Biochemist: A tryptophan near the end of the target chain marks one edge of this largely helical site. The target is a BTB domain-containing protein from peanut, Arachis hypogaea.

Target sequence: MSIGSCQAFINYLYGVIEDEEFFKHRLELLHAANKYDICDLRDVCSESLAEDIDSSNVLERLQDSYLYQLPKLKLHCMQYLVKFGRIFDIKDDFDAFLQTVDKDLVIQLLGEVLSVWKGS

Starting minibinder, 80 residues: PSLPEEVAAFAKRMAREISDREFEKLRPLFRKAVVLYREFLGYAEGSGSARNRRLARRTARQVRRVMRRISRELAKLKAQ

Predicted structure:
Amino acid sequence: MSIGSCQAFINYLYGVIEDEEFFKHRLELLHAANKYDICDLRDVCSESLAEDIDSSNVLERLQDSYLYQLPKLKLHCMQYLVKFGRIFDIKDDFDAFLQTVDKDLVIQLLGEVLSVWKGS
Amino acid sequence: PSLPEEVAAFAKRMAREISDREFEKLRPLFRKAVVLYREFLGYAEGSGSARNRRLARRTARQVRRVMRRISRELAKLKAQ
Repeated sequence: MSIGSCQAFINYLYGVIEDEEFFKHRLELLHAANKYDICDLRDVCSESLAEDIDSSNVLERLQDSYLYQLPKLKLHCMQYLVKFGRIFDIKDDFDAFLQTVDKDLVIQLLGEVLSVWKGS
Repeated sequence: PSLPEEVAAFAKRMAREISDREFEKLRPLFRKAVVLYREFLGYAEGSGSARNRRLARRTARQVRRVMRRISRELAKLKAQ
């Protein structure tokens, strides 16, 4: 954890963190929230990360959502991926992702595509 | 049963039955299944054109074939 991210975490705990500081350190704050089991911080980080999903970050955030058990972030990443054409746009990255991710996530992608498809 | 129902049942069975070691041996087939199933959903949600219906049926056969292959290979691994 960098000095800047440690300061952001302290500022969060004392309720004085600025929006720019939070946004800059979202991923480190999420890691700290999981490490110290701080549910409110985990939820705020998850919501913020779900708001700006794009093709450059969706697979990393999907993996993080599984690792840190963030069901809302996972849902948004899955919704992003099942929209027409989006997996095609990142086909090589998605194929590589499927080669390395945990068994449970591959199986969930297979099984959960059904529920997102019907709910669209 | 519809293909989405078959895939959901297959995924639930795999989550219960497959070990990490067995999965790593079969990962390429699971990858193929995920990609093909996504293509099926794309055709099934697209326009109701005759072409899209044909492609959906063809892709569904491919998904079923891969799921059967995974089941056969898993049975072989478990017999070791």

Structural biologist: That is the target's W117. All structures and binding effects here are computed, not measured. The binder's second helix runs along the site, with its first helix alongside. Residues we name from 78 upward are the target's; lower numbers are the binder's. The starting design is our first reference.

Biochemist: F10 touches L110, Y37 touches L110 and V113, and R27 hydrogen-bonds to the backbone of L98, Q99 and V101. Does F10L+R27Y+Y37A weaken or strengthen predicted association?

Structural biologist: It weakens it greatly, and no reliable placement emerges. Losing arginine's hydrogen bonds or the aromatic cover over L110 could each contribute.

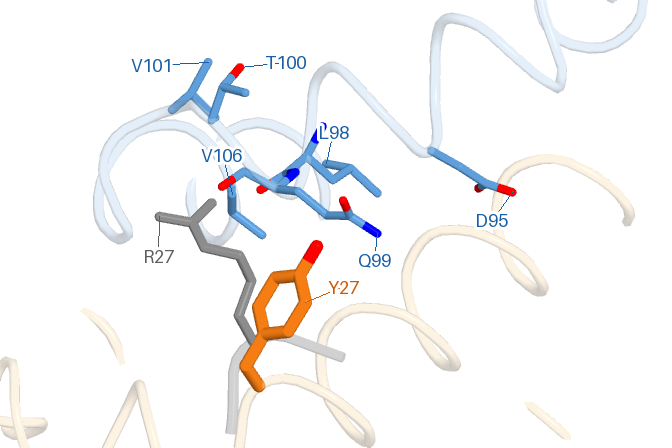
R27Y near target L98, Q99 and V101, with the old side chain gray, the new one orange and target residues blue. These views use one predicted model apiece and draw its polar contacts as dashes; the text follows the consensus of the predictions, so the two can differ.

Biochemist: D20 forms a salt bridge with K103, F23 rests against K103 and V106, and E45 meets F84 and W117. Does D20H+F23P+E45Q make a better binder?

Structural biologist: No, a far worse one in prediction, with its position uncertain. Proline may disrupt the second helix, though the salt bridge's acid goes too.

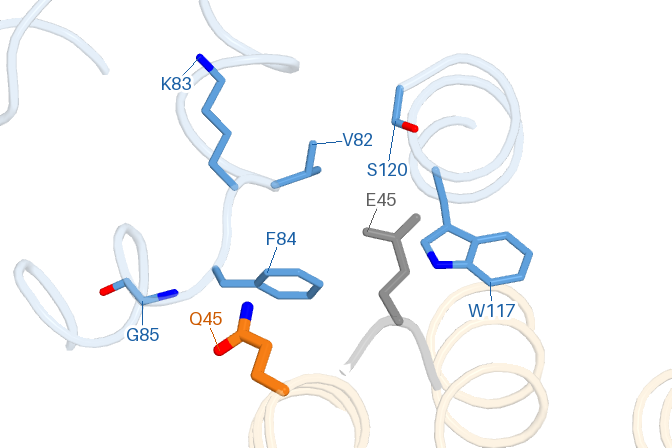
E45Q near target F84 and W117, with the variant laid onto the earlier design's pose.

Biochemist: In the second helix, R31 touches L98 and Q99, and R38 touches I87. What is expected of R31F+R38Y?

Structural biologist: Much stronger predicted binding, so this becomes the reference. F31 adds contact with D95. Y38 nestles among L81, V82, I87, L109 and V113 and hydrogen-bonds to L109's backbone. That greasy pocket plausibly prefers a ring to a charge, but this variant cannot apportion credit.

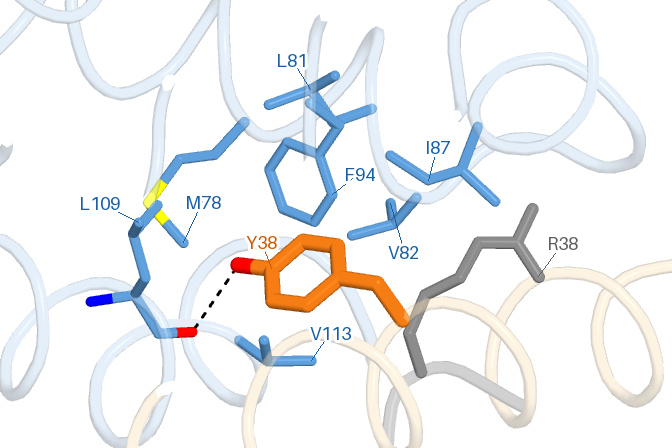
R38Y among target L81, V82, I87, L109 and V113.

Biochemist: E5, in the first helix, only grazes L114. Does E5L improve on the reference?

Structural biologist: No, predicted binding is on a par. Leucine also just grazes L114, apparently burying too little to matter.

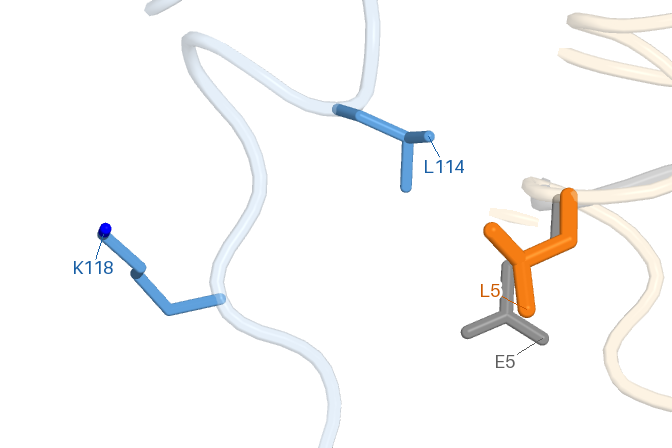
E5L near target L114 and K118.

Biochemist: V7, A11 and Y37 all contact L110, and Y37 also meets V113. Is V7A+A11R+Y37L neutral?

Structural biologist: No, it is predicted to be very detrimental. A7 scarcely reaches L110, R11 lies against I107, Q108 and G111, and L37 keeps tyrosine's partners. Poorer packing between the first helix and L110 may contribute.

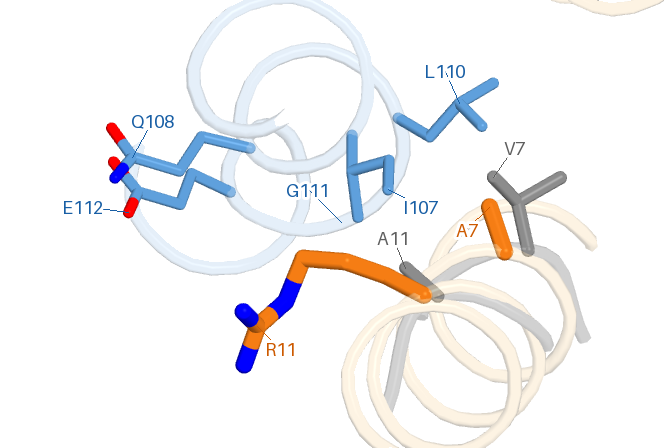
A11R and V7A near target I107, Q108, L110 and G111.

Biochemist: Y37 covers L110 and V113, E39 touches F88, and G46, in a loop, brushes F84. Is the binder improved by Y37F+E39A+G46N?

Structural biologist: It appears so in the model, and all three carry forward. F37 and A39 keep the same partners, while N46 settles against F84. Shedding a hydroxyl and a charge beside hydrophobic residues may help.

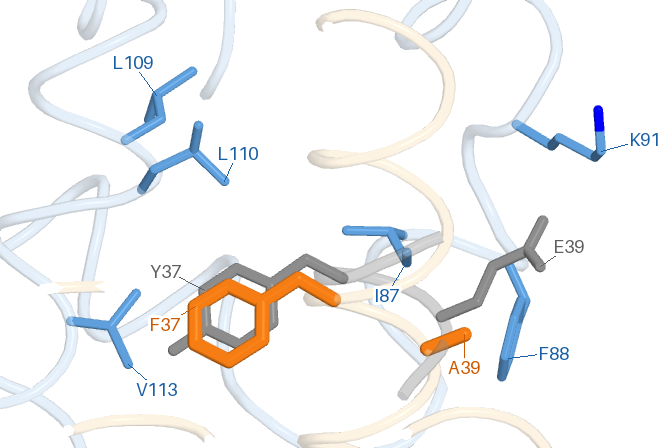
Y37F and E39A near target F88, L110 and V113.

Biochemist: P4 contacts L114 and W117, Y38 fills its pocket, and E45 now pairs with K83. Does P4E+Y38M+E45F weaken or strengthen association?

Structural biologist: It is predicted to weaken it sharply. E4 loses W117, and F45 trades the salt bridge for contact with W117. M38 retains L81, V82 and I87 but loses V113 and the L109 hydrogen bond, a plausible cost.

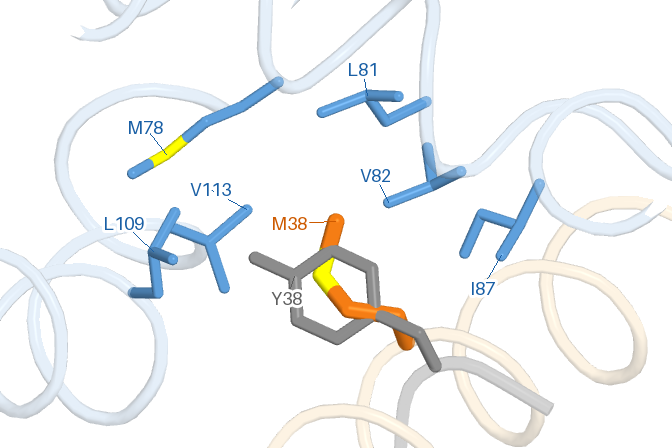
Y38M among target L81, V82, I87, L109 and V113.

Biochemist: V7 sits against L110, which A33 hardly reaches. Does V7F+A33I make a better binder?

Structural biologist: No, the prediction is worse. Neither larger residue gains a partner, while F37 shifts from L110 toward L114 and V34 loses L98. The added bulk may displace neighbors.

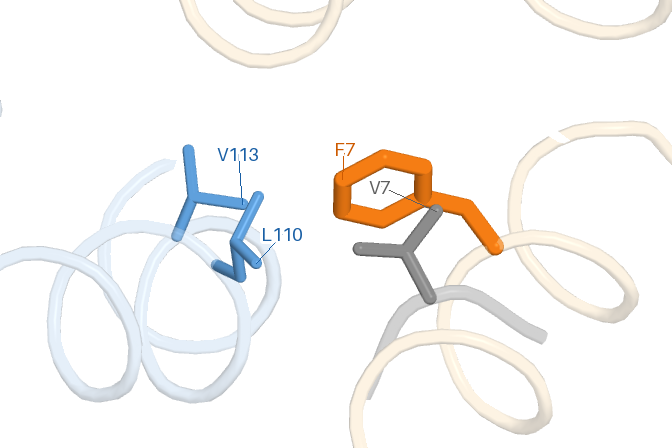
V7F near target L110 and V113.

Biochemist: R27 and Y38 both hydrogen-bond to target backbone, around Q99 and at L109 respectively. What should R27M+Y38M do?

Structural biologist: It is expected to diminish binding severely, and the model cannot place the binder with confidence. Methionine can reproduce neither side chain's hydrogen bonding, which may explain it.

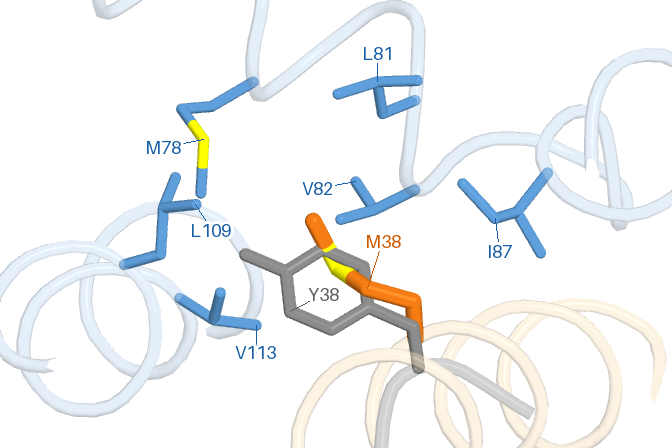
Y38M near target L81, I87 and L109.

Biochemist: F31 lies against D95, L98 and Q99. Does reverting it, F31R, improve on the reference?

Structural biologist: Yes, predicted binding improves, giving a new reference. Arginine keeps L98 and Q99 and adds a salt bridge and a backbone hydrogen bond with D95. A positive charge seems to suit this acidic spot, suggesting that R38Y drove the earlier gain.

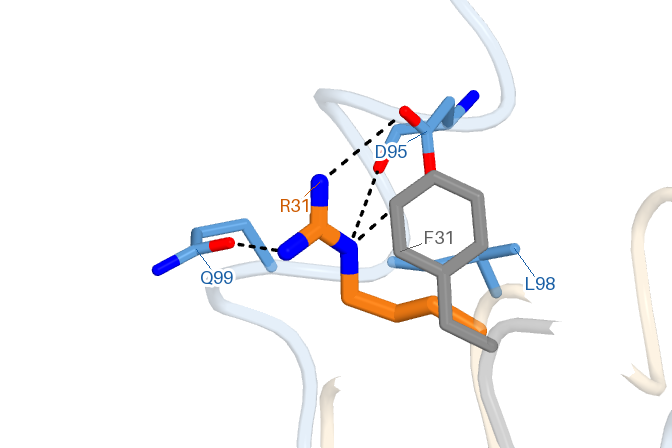
F31R near target D95, L98 and Q99.

Biochemist: F37 covers L110 and V113, Y38's pocket now includes F94, and A44 touches W117. Is F37H+Y38L+A44L neutral?

Structural biologist: No, it is computed to be detrimental. L44 keeps W117, but H37 only skims its partners, and L38 retains just I87 and F94, without the hydrogen bond. Both spots look underfilled.

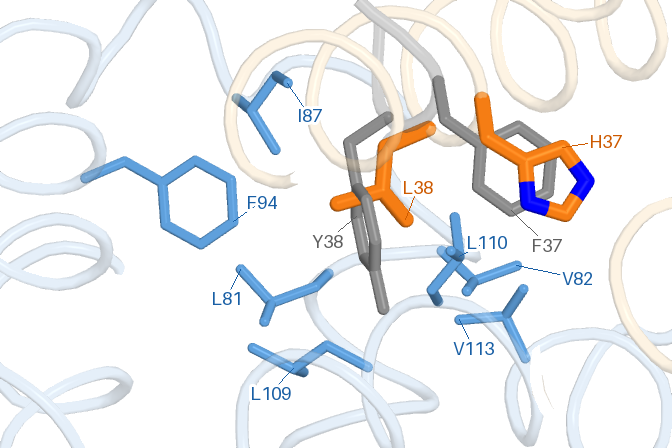
Y38L and F37H near target I87, F94, L110 and V113.

Biochemist: R31 pairs with D95, and F37 rests on L110 and V113. Is the binder improved by R31H+F37W?

Structural biologist: It appears not; the prediction hardly moves, so the reference stays. H31 hydrogen-bonds to D95, while W37 contacts L110 and L114 and hydrogen-bonds to L110's backbone. These may offset the lost salt bridge.

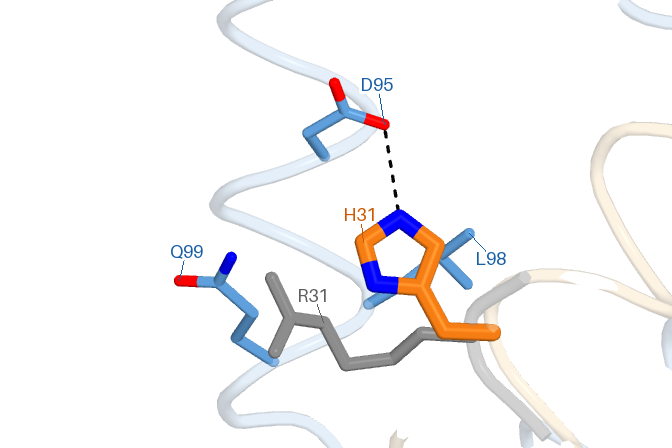
R31H near target D95, L98 and Q99.

Biochemist: With F37 against L110 and V113, and A39 against F88, does F37V+A39V weaken or strengthen association?

Structural biologist: Neither, in the model. V37 keeps both partners, and V39 reaches K91 as well as F88. A ring at 37 seems dispensable, at least in this pairing.

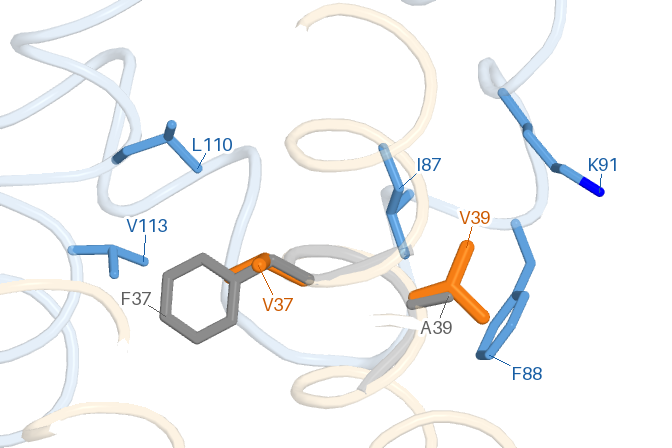
F37V and A39V near target F88, K91, L110 and V113.

Biochemist: F10 touches L110, D20 pairs with K103, and L41 meets V82, V113 and W117. Does F10Y+D20Y+L41I make a better binder?

Structural biologist: No, predicted binding is about the same. Y10 has no steady contact, and I41 keeps leucine's partners. Y20 hydrogen-bonds to D102 and D104, perhaps compensating for the salt bridge.

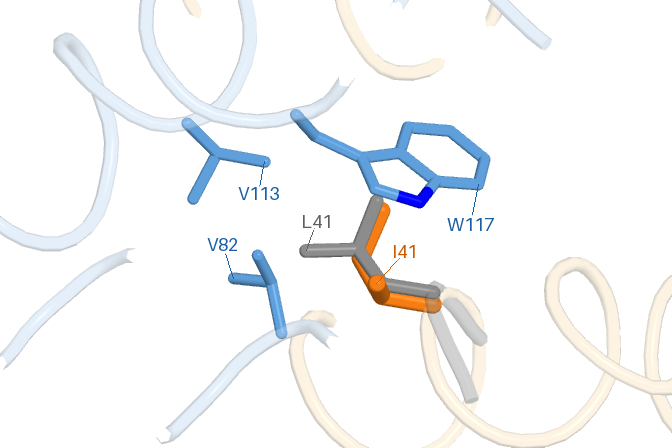
L41I near target V82, V113 and W117.

Biochemist: Y38 spans the pocket from L81 to V113 and bonds to L109's backbone. What is expected of Y38R alone?

Structural biologist: A large drop in predicted binding. Of the pocket residues, arginine keeps only F94, and the hydrogen bond disappears. This isolates tyrosine's importance; a charge is probably unwelcome among those hydrophobic walls.

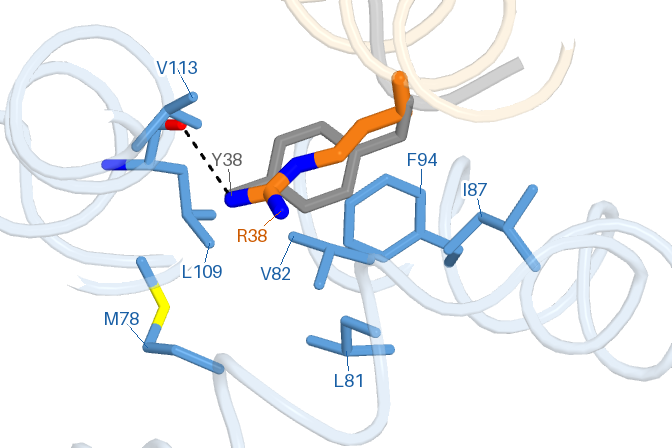
Y38R near target L81, I87, F94 and L109.

Biochemist: F23 lies on K103 and V106, F37 on L110 and V113, and Y38 in the pocket. Does F23Q+F37L+Y38W improve on the reference?

Structural biologist: No, predicted binding declines steeply. Q23 loses V106 but hydrogen-bonds to K103's backbone, and L37 keeps its partners. W38 preserves the L109 bond and reaches M78, yet loses I87 and V113. Tryptophan may fit awkwardly, though the other mutations could share responsibility.

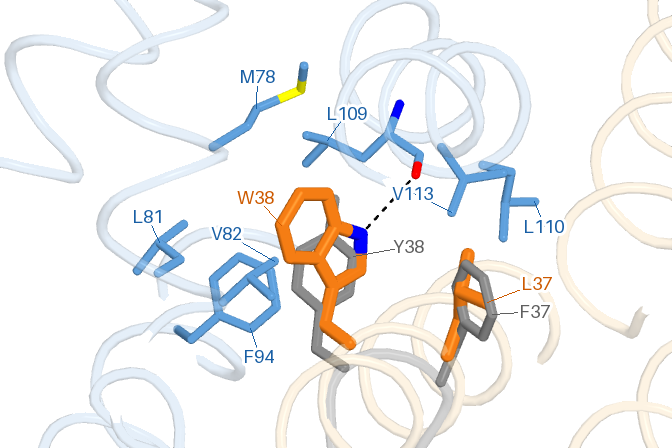
Y38W and F37L near target M78, F94, L109, L110 and V113.

Biochemist: A15 grazes I107, A33 grazes L110, and V35 contacts K91 and D95. Is A15E+A33F+V35R neutral?

Structural biologist: Yes, by prediction. E15 stays marginal, and R35 forms a salt bridge with D95 but leaves K91. F33 gains L110 as F10 and F37 lose it, so the contacts may simply trade off.

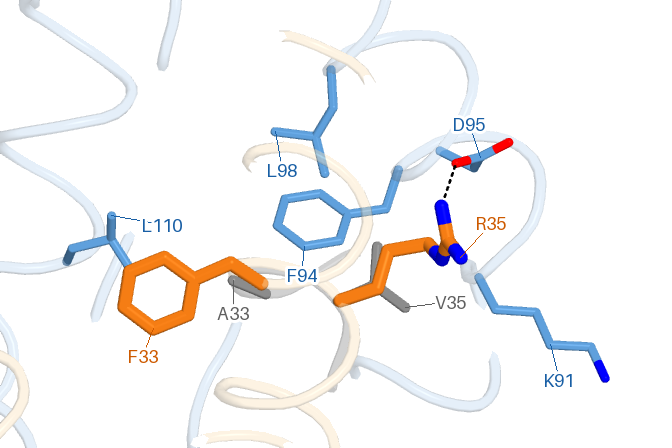
V35R and A33F near target K91, D95 and L110.

Biochemist: R27 holds the backbone around Q99, V34 sits against F94, L98 and L110, and A39 touches F88. Is the binder improved by R27W+V34L+A39M?

Structural biologist: It appears not; predicted binding worsens greatly, with no dependable arrangement. Every variant replacing R27 ends this way, suggesting that its hydrogen bonds matter, although none changes it alone.

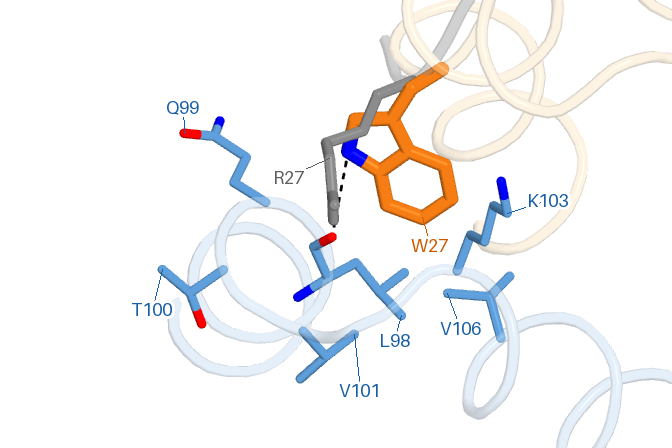
R27W near target L98, Q99 and V101.

Biochemist: Which design comes out best?

Structural biologist: The reference reached with F31R, which differs from the start by Y37F+R38Y+E39A+G46N. Its interface is confidently modelled, and its predicted binding is far better than the start's.

Final sequence: PSLPEEVAAFAKRMAREISDREFEKLRPLFRKAVVLFYAFLGYAENSGSARNRRLARRTARQVRRVMRRISRELAKLKAQ

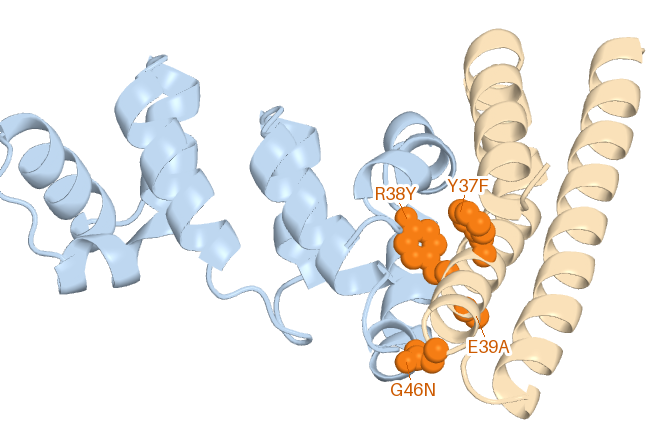
The final complex, with the target pale blue, the binder pale orange and side chains differing from the start as orange spheres.

Biochemist: So what does this target want from a binder?

Structural biologist: The predictions favor a helix with tyrosine at 38, filling the hydrophobic pocket and bonding to L109's backbone. They favor arginine at 27 for the backbone around Q99, and arginine over phenylalanine at 31, beside D95. Nonpolar side chains at 7, 34, 37 and 41 cover the strip from L98 past L110 to W117, with some latitude at 37 and 41, while F23 rests against K103 and V106.

They disfavor arginine at 38 most clearly. On the evidence of combined mutations, they also argue against methionine, leucine or tryptophan there, replacing R27, putting proline in the second helix, and enlarging 7 and 33 together.